# Reading a binder interface, one edit at a time

The surface this binder covers is mostly helical, with short loops and the edge of a strand beside it. Greasy side chains, several of them aromatic, make up much of it, and positively charged residues surround them, with a few acidic ones in between. A good partner therefore has to fill greasy ground and place its charges carefully. The target is a DUF721 domain-containing protein from the Parcubacteria group, and the binder is a small designed protein.

Every structure described here, and every gain, loss or tie, is a computed estimate, not a measurement. Whether any of these designs really binds is unknown.

Target sequence: MTKSLAEIMKLSRVGIDEFDVRYWVQRYVEGLLGGGVRCREVKGGRMVLVAESACLRQELYLLKEDLRVAVQQNTGYEAREIEVGYL

Starting binder sequence: SDKAFDELADKFMDAIISGEGFSALQDILVDFAELFEKSLEMLSKLIDFLESIVKAEKIPGLSKEELEILQEFLKKYISLIKDAKEKLAEEQNQ

Predicted starting complex, target first:
Amino acid sequence: MTKSLAEIMKLSRVGIDEFDVRYWVQRYVEGLLGGGVRCREVKGGRMVLVAESACLRQELYLLKEDLRVAVQQNTGYEAREIEVGYL
Amino acid sequence: SDKAFDELADKFMDAIISGEGFSALQDILVDFAELFEKSLEMLSKLIDFLESIVKAEKIPGLSKEELEILQEFLKKYISLIKDAKEKLAEEQNQ
Repeated sequence: MTKSLAEIMKLSRVGIDEFDVRYWVQRYVEGLLGGGVRCREVKGGRMVLVAESACLRQELYLLKEDLRVAVQQNTGYEAREIEVGYL
Repeated sequence: SDKAFDELADKFMDAIISGEGFSALQDILVDFAELFEKSLEMLSKLIDFLESIVKAEKIPGLSKEELEILQEFLKKYISLIKDAKEKLAEEQNQ
């Protein structure tokens, strides 16, 4: 009773769409705010963004609703909860 | 077999640089597995290839943060491949 590696990889495919969303969000926020911002997590409708400075965190906080709309429009992902935190 | 490996490795790097997405990367990893999952040598070579990406400080076209996301993705699959290699080694020792 042995699953092949290819079968195991296909089963671990859960969450790949969330990696693609995370990557898209990273490019988006980095394009707007520059370095020092990171999309830490996208999972189950929850997004966690972090920044290295208080200024950048405030910018991310102000961006939340625009980000929610942009993510939905460009990836189809519904970001029901967006948290802003510290690096 | 080295030629097939090199072709898939080139396809994988091209997908990274062109931004084809993690679904495309996973599909190529499945192709690697389908061709090489019964060879300890080829699984070791695959692990080494993926680890070289995980250890990279820069990849053209990717920011530091983007590279870190890619590296996080790859670490999950490296773990799966290492487990498969260990199981194959145990089967071949029996």

Two binder helices did most of the work at the start. On helix 2, Phe22 lay against the target's Phe19, Asp20 and Tyr23, while Ala33 sat close to the target's Leu5, Ala6 and Met9. On helix 4, Ile69 and Phe73 covered the target's Phe19, and Glu66, Glu68 and Glu72 paired with its arginines. Each design below changed the best design so far, and its edits were carried forward only if it did better.

## 1. Phe22 to Met with Ile69 to Tyr

Both edits fell in the greasy centre. Phe22 touched the target's Phe19, Asp20 and Tyr23, and its backbone hydrogen-bonded to Asp20. Ile69 nestled among the target's Phe19, Arg22, Tyr23 and Gln26.

By the model, this design was far less likely to bind than the starting one, which remained the best design so far. The predicted placement was too uncertain for new contacts to be read, and with two edits made together, neither can be singled out.

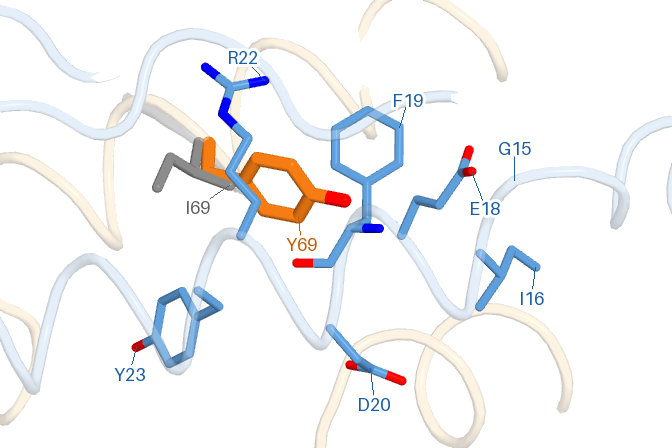
Ile69 to Tyr laid onto the starting design's pose, with the old side chain gray, the new one orange and target residues, including Phe19, Arg22 and Tyr23, blue. Each close-up shows one of several predicted models, with close polar atoms joined by dashes; some don't hold up in repeat predictions, and the text doesn't count them.

## 2. Gly21 to Ala with Leu62 to Met

These edits lay in binder loops at the rim. Gly21 only grazed the target's Asp20, and Leu62 only grazed its Tyr23.

The model rated this design about as likely to bind as the starting one, so nothing was carried forward. Ala21 and Met62 kept the same light contacts. Elsewhere, Phe22 lost its side-chain contact with Asp20, and Tyr77 its hydrogen bond to the target's Ser12. Small changes at such lightly used positions probably matter little.

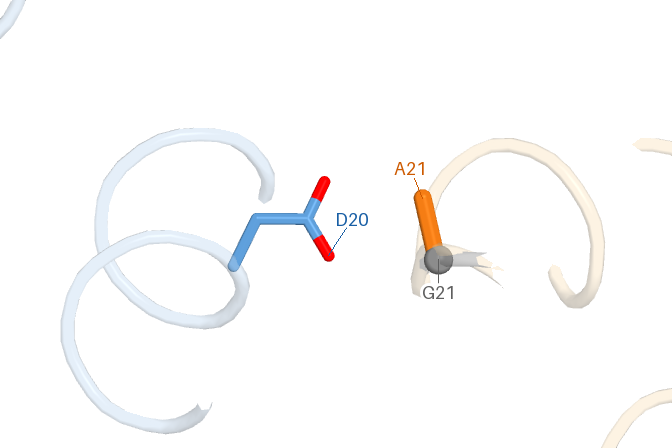
Gly21 to Ala, beside the target's Asp20.

## 3. Phe73 to Ile

Phe73, on helix 4, rested its aromatic ring against the target's Phe19. The edit kept the position greasy but took away the ring.

The result was a design far less likely to bind, by the model, and the starting design stayed in front. No trustworthy placement emerged, so the new contacts are unknown. A likely reason is that isoleucine, smaller and not aromatic, is a poorer partner for Phe19.

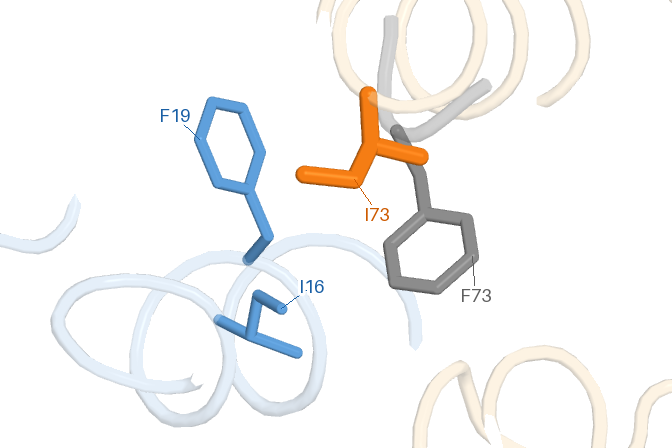
Phe73 to Ile, near the target's Ile16 and Phe19.

## 4. Ser79 to Thr

Ser79 is on helix 4 but had no steady contact with the target. Threonine adds one methyl group and keeps the hydroxyl.

This design came out level with the best design so far in predicted binding, and the edit was not kept. Thr79 made no steady contact either, although Tyr77 again lost its hydrogen bond to the target's Ser12. A small change away from the interface would be expected to do little.

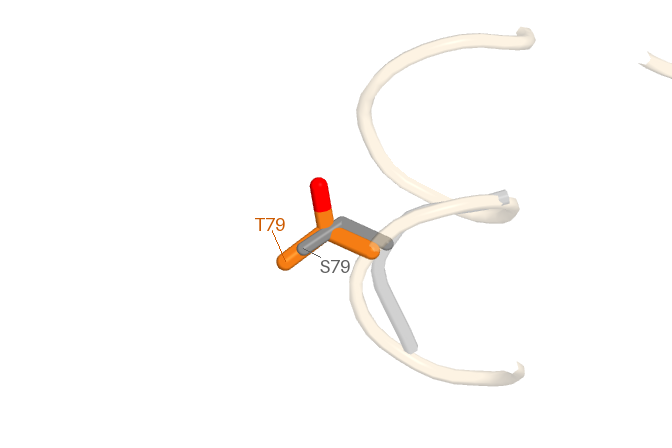
Ser79 to Thr, with no target residue close enough to be drawn.

## 5. Gln26 to Asn with Ile69 to Phe

Gln26, on helix 2, hydrogen-bonded to the target's Arg13 and to the backbone of its Met9, and also lay against Arg13 and Ile16. Ile69 held its place among Phe19, Arg22, Tyr23 and Gln26 of the target.

Compared with the best design so far, this one was less likely to bind, by the model, and both edits were dropped. Asn26 kept the bond to Met9 but lost the one to Arg13, perhaps because its side chain is shorter. Phe69 touched the same residues as Ile69 had. Nearby, the binder's Ser23 gained hydrogen bonds to Asp20, while Glu65 lost touch with Arg38. The two edits cannot be separated.

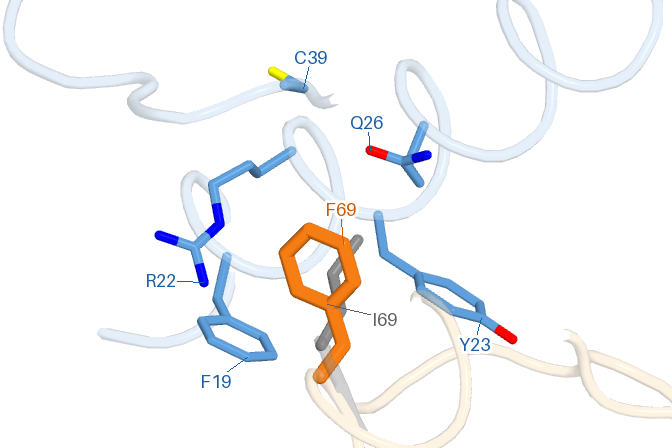
Ile69 to Phe, among the target's Phe19, Arg22, Tyr23 and Gln26.

## 6. Ile69 to Tyr

Here the tyrosine edit at position 69 was made alone. The isoleucine it replaced still sat against the target's Phe19, Arg22, Tyr23 and Gln26.

Binding was again predicted to be far less likely, and Ile69 was retained. The model gave no dependable placement for Tyr69, so its contacts stay unknown. Tyrosine is bulkier than isoleucine and carries a polar hydroxyl, and either feature may be unwelcome in this greasy spot.

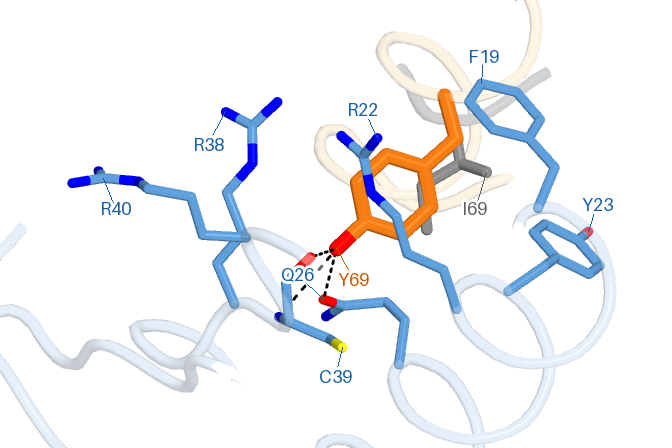
Ile69 to Tyr, near the target's Phe19, Arg22, Tyr23 and Gln26.

## 7. Leu80 to Ile

Leu80, on helix 4, leaned on the target's Ile8. The edit swapped it for a side chain of the same size and greasiness, branched differently.

By the model, this design was more likely to bind than the starting one. It became the best design so far, carrying Ile80 forward. The contacts do not explain the gain: Ile80 only brushed the target's Leu5, Ile8, Ser12 and Val14, Tyr77 lost its hydrogen bond to Ser12, and Ile81 moved off Leu5.

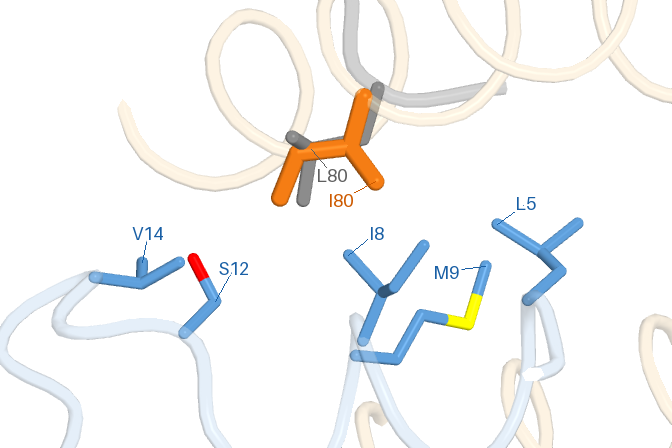
Leu80 to Ile, near the target's Leu5, Ile8, Ser12 and Val14.

## 8. Ile69 to Phe with Phe73 to Met

Both edits were on helix 4, facing the target's Phe19. Ile69 also met Arg22, Tyr23 and Gln26, and Phe73 now reached Val14 as well.

The model put this design far behind the best so far in likelihood of binding, and neither edit was kept. Its placement could not be trusted, so there are no new contacts to compare. Losing the ring at position 73 may have hurt, but the edit at position 69 clouds the reading.

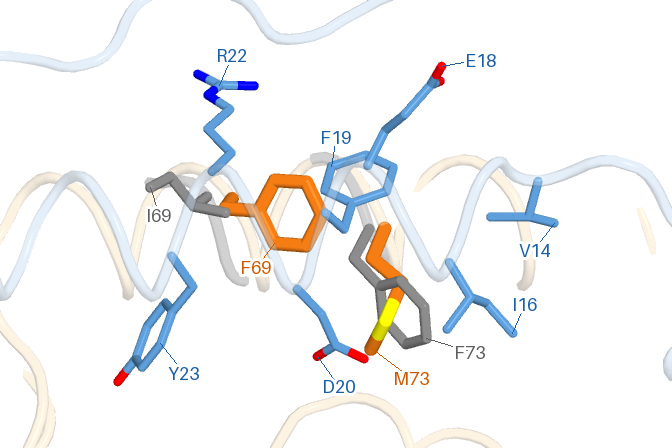
Ile69 to Phe and Phe73 to Met laid onto the earlier design's pose, near the target's Val14, Ile16, Phe19 and Tyr23.

## 9. Gln26 to Arg

By this point Gln26 hydrogen-bonded to the backbone of the target's Met9 and lay against its Ile16. Arginine is longer and positively charged.

Predicted binding became more likely, and Arg26 joined Ile80 in the best design so far. Arg26 gave up the bond to Met9 but kept its contact with Ile16. The long greasy stretch of the arginine side chain may suit Ile16, though the listed contacts alone would not have foretold a gain.

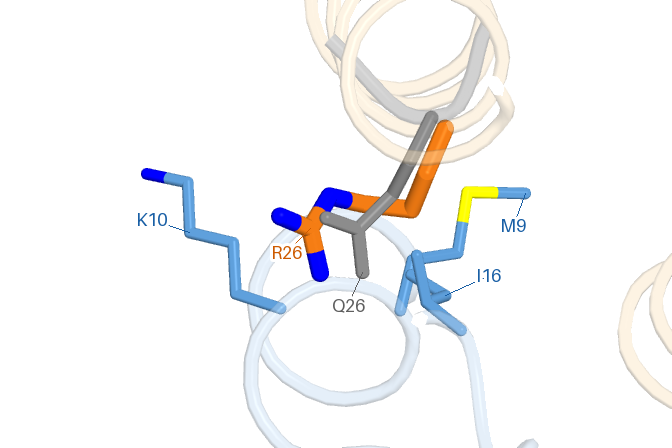
Gln26 to Arg, near the target's Met9, Lys10 and Ile16.

## 10. Glu37 to Asp with Glu66 to Leu

Glu37, in a loop, touched the target's Leu5 and hydrogen-bonded to the backbone of Leu5 and Ala6. Glu66, on helix 4, lay against Tyr23 and formed a salt bridge with Arg27, but its negative charge was also close to the target's Glu30.

This pair of edits gave a design more likely to bind, by the model, and both went forward. Asp37 kept only its contact with Leu5. Leu66 covered Tyr23, Gln26 and Arg27, and no longer set a negative charge beside Glu30, which may have helped. The pair alone does not show which edit mattered.

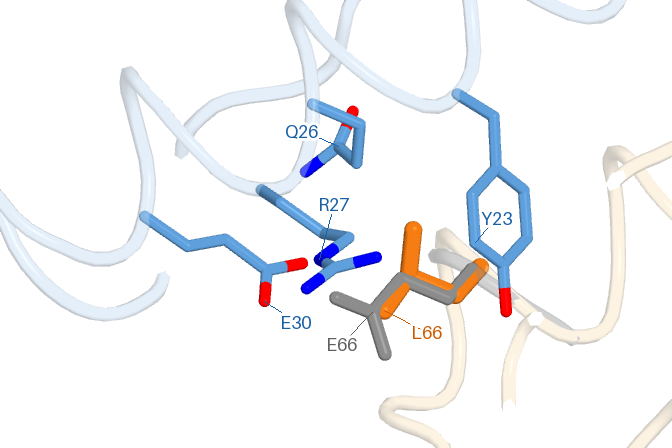
Glu66 to Leu, near the target's Tyr23, Gln26, Arg27 and Glu30.

## 11. Leu66 to Glu

This edit restored glutamate at position 66 and left Asp37 in place. Leu66 had been covering the target's Tyr23, Gln26 and Arg27.

The model considered the design less likely to bind, so Leu66 stayed. Glu66 recovered its salt bridge with Arg27 and its contact with Tyr23, but sat close to Glu30 once more. Repulsion between the two negative charges, along with less greasy cover, probably outweighed the salt bridge.

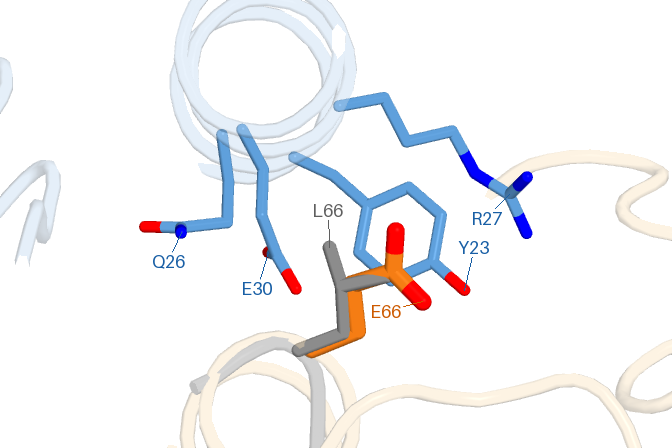
Leu66 to Glu, near the target's Tyr23, Gln26, Arg27 and Glu30.

## 12. Phe22 to Tyr

Phe22 still lay against the target's Phe19, Asp20 and Tyr23, with its backbone bonded to Asp20. Tyrosine keeps the ring and adds a hydroxyl.

That single addition left the design far less likely to bind, by the model, and Phe22 was kept. Tyr22 held all of the old contacts, and Phe73 and Tyr77 even gained contact with Ile16, while Ile69 lost Tyr23. The contacts do not account for so large a drop. The extra polar group is the likeliest culprit.

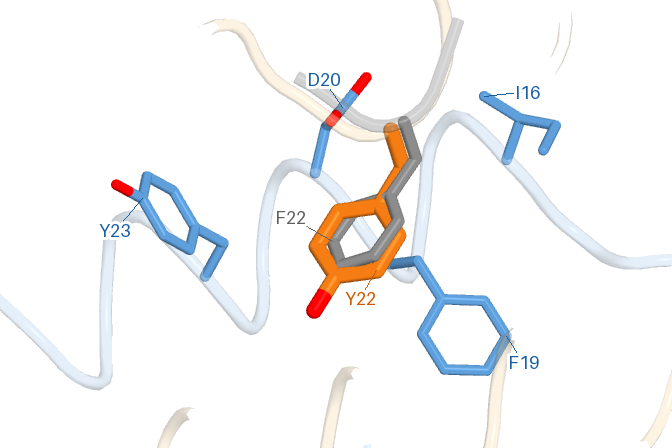
Phe22 to Tyr, near the target's Ile16, Phe19, Asp20 and Tyr23.

## 13. Ala33 to Tyr

Ala33, on helix 2, fitted closely against the target's Leu5, Ala6 and Met9. The edit put a large aromatic side chain in place of a tiny one.

Again the design was far less likely to bind, by the model, and the alanine remained. Tyr33 still met Leu5 and Ala6 but lost Met9. Asp37 came away from Leu5, and Ile81 from Met9. Tyrosine was probably too large for the space.

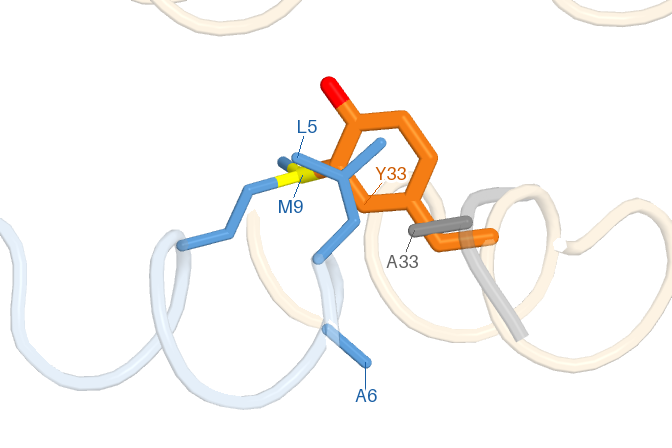
Ala33 to Tyr, near the target's Leu5, Ala6 and Met9.

## 14. Ser23 to Leu with Glu65 to Gly

Ser23, on helix 2, lightly touched the target's Ile16 and Asp20. Glu65, on helix 4, lay against Gln26 and Arg38, with its negative charge near Glu30.

Together these edits made binding more likely in the model's estimate, and both were carried forward. Leu23 settled against Ile16, a greasy match. Gly65 made only faint contacts but removed a negative charge from beside Glu30. Either change could have helped, and their shares are unknown.

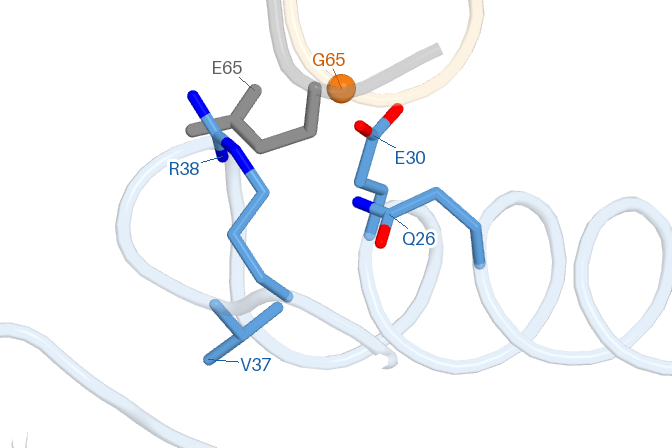
Glu65 to Gly, near the target's Gln26, Glu30, Val37 and Arg38.

## 15. Glu34 to Gln with Phe73 to Met

Glu34, on helix 2, made slight contact with the target's Ala6 and Lys10. Phe73 covered Val14 and Phe19.

The model judged this design far less likely to bind, and it was set aside. Gln34 only skimmed Ala6. Met73 touched Ile16 and Phe19, and Leu23 lost its contact with Ile16. The missing ring at position 73 is a plausible cause, although losing the charge at position 34 could also have contributed.

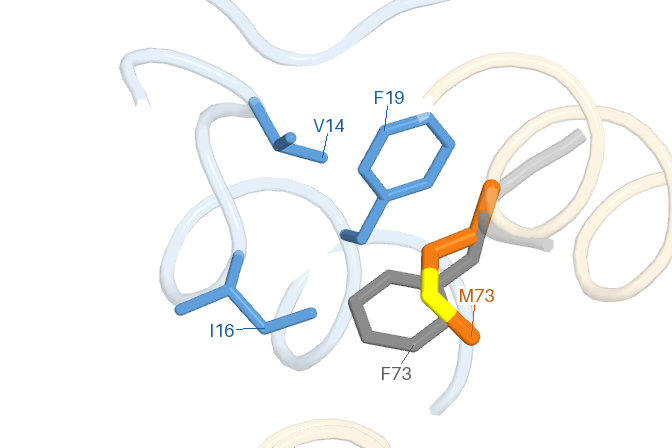
Phe73 to Met, near the target's Val14, Ile16 and Phe19.

## 16. Glu68 to Asp

Glu68, on helix 4, formed a salt bridge with the target's Arg38. Aspartate carries the same charge on a shorter side chain.

Predicted binding was essentially unchanged, so Glu68 stayed. Asp68 formed the same salt bridge, which suggests that the negative charge matters more here than the exact length.

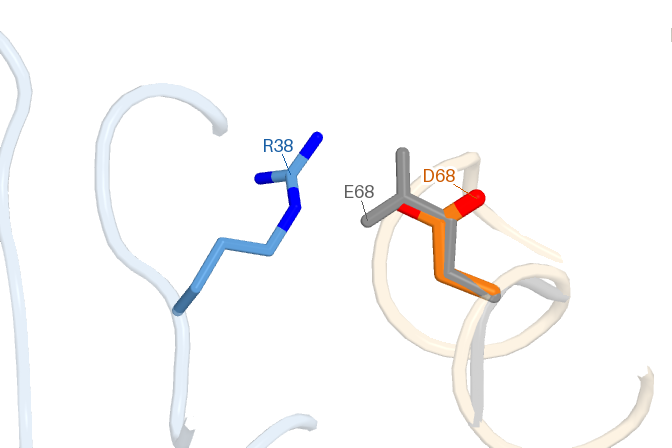
Glu68 to Asp, beside the target's Arg38.

## 17. Phe22 to Met with Leu66 to Lys

Phe22 kept its usual contacts with Phe19, Asp20 and Tyr23 of the target, and Leu66 covered Tyr23, Gln26 and Arg27.

This design was less likely to bind than the best so far, by the model, and neither edit was adopted. Met22 reproduced the contacts of Phe22, including the backbone bond to Asp20. Lys66 kept Tyr23 and Gln26 but lost Arg27, whose positive charge would be expected to repel it. How much each edit cost cannot be told.

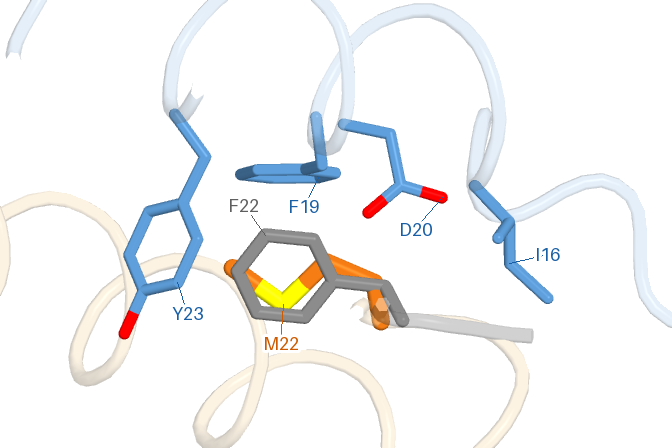
Phe22 to Met, near the target's Ile16, Phe19, Asp20 and Tyr23.

## The best design overall

The best design was the one that added Leu23 and Gly65 to Ile80, Arg26, Asp37 and Leu66. By the model, it was far more likely to bind than the starting design, and its interface was predicted with confidence.

Final binder sequence: SDKAFDELADKFMDAIISGEGFLALRDILVDFAELFDKSLEMLSKLIDFLESIVKAEKIPGLSKGLLEILQEFLKKYISIIKDAKEKLAEEQNQ

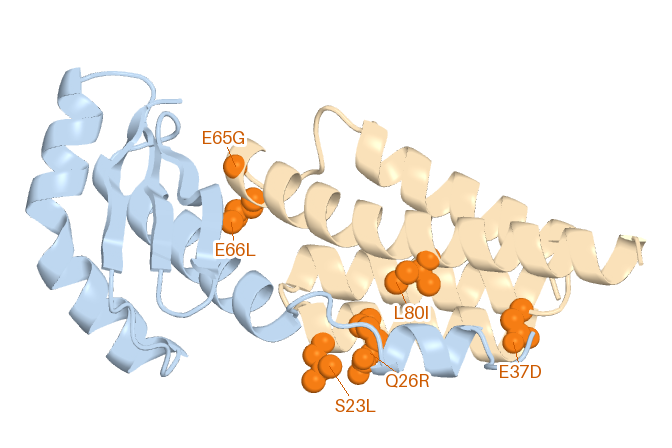
The whole final complex, with the target pale blue, the binder pale orange and the side chains that differ from the start shown as orange spheres.

## What this target wants from a binder

The predictions favor a greasy core facing the target's Phe19 and Tyr23. Position 22 favors phenylalanine: tyrosine alone was costly, and methionine appeared only in paired edits that did worse. Position 73 also favors phenylalanine, since isoleucine alone did far worse and methionine fared badly in two pairs. Position 69 favors isoleucine over tyrosine, while phenylalanine there was never tested alone.

Close to the target's Leu5, Ala6 and Met9, position 33 favors a small alanine, and tyrosine is best avoided. Position 80 favors isoleucine over leucine, for reasons the contacts leave unclear. Near the target's Ile16, arginine is favored at position 26, and leucine at 23 looks promising, though it was tested only alongside glycine at 65.

Charge needs care. Position 66, between the target's Arg27 and Glu30, favors leucine over glutamate; lysine there also belonged to a weaker design, but one with a second edit. Position 68 favors a negative charge to meet Arg38, and either acidic residue serves. Aspartate at 37 came in with a successful pair, so its own value is open.

Overall, the predictions favor keeping aromatic rings over Phe19, leaving tight spots small, and avoiding negative charge beside Glu30. Small changes at positions 21, 62 and 79 are expected to matter little.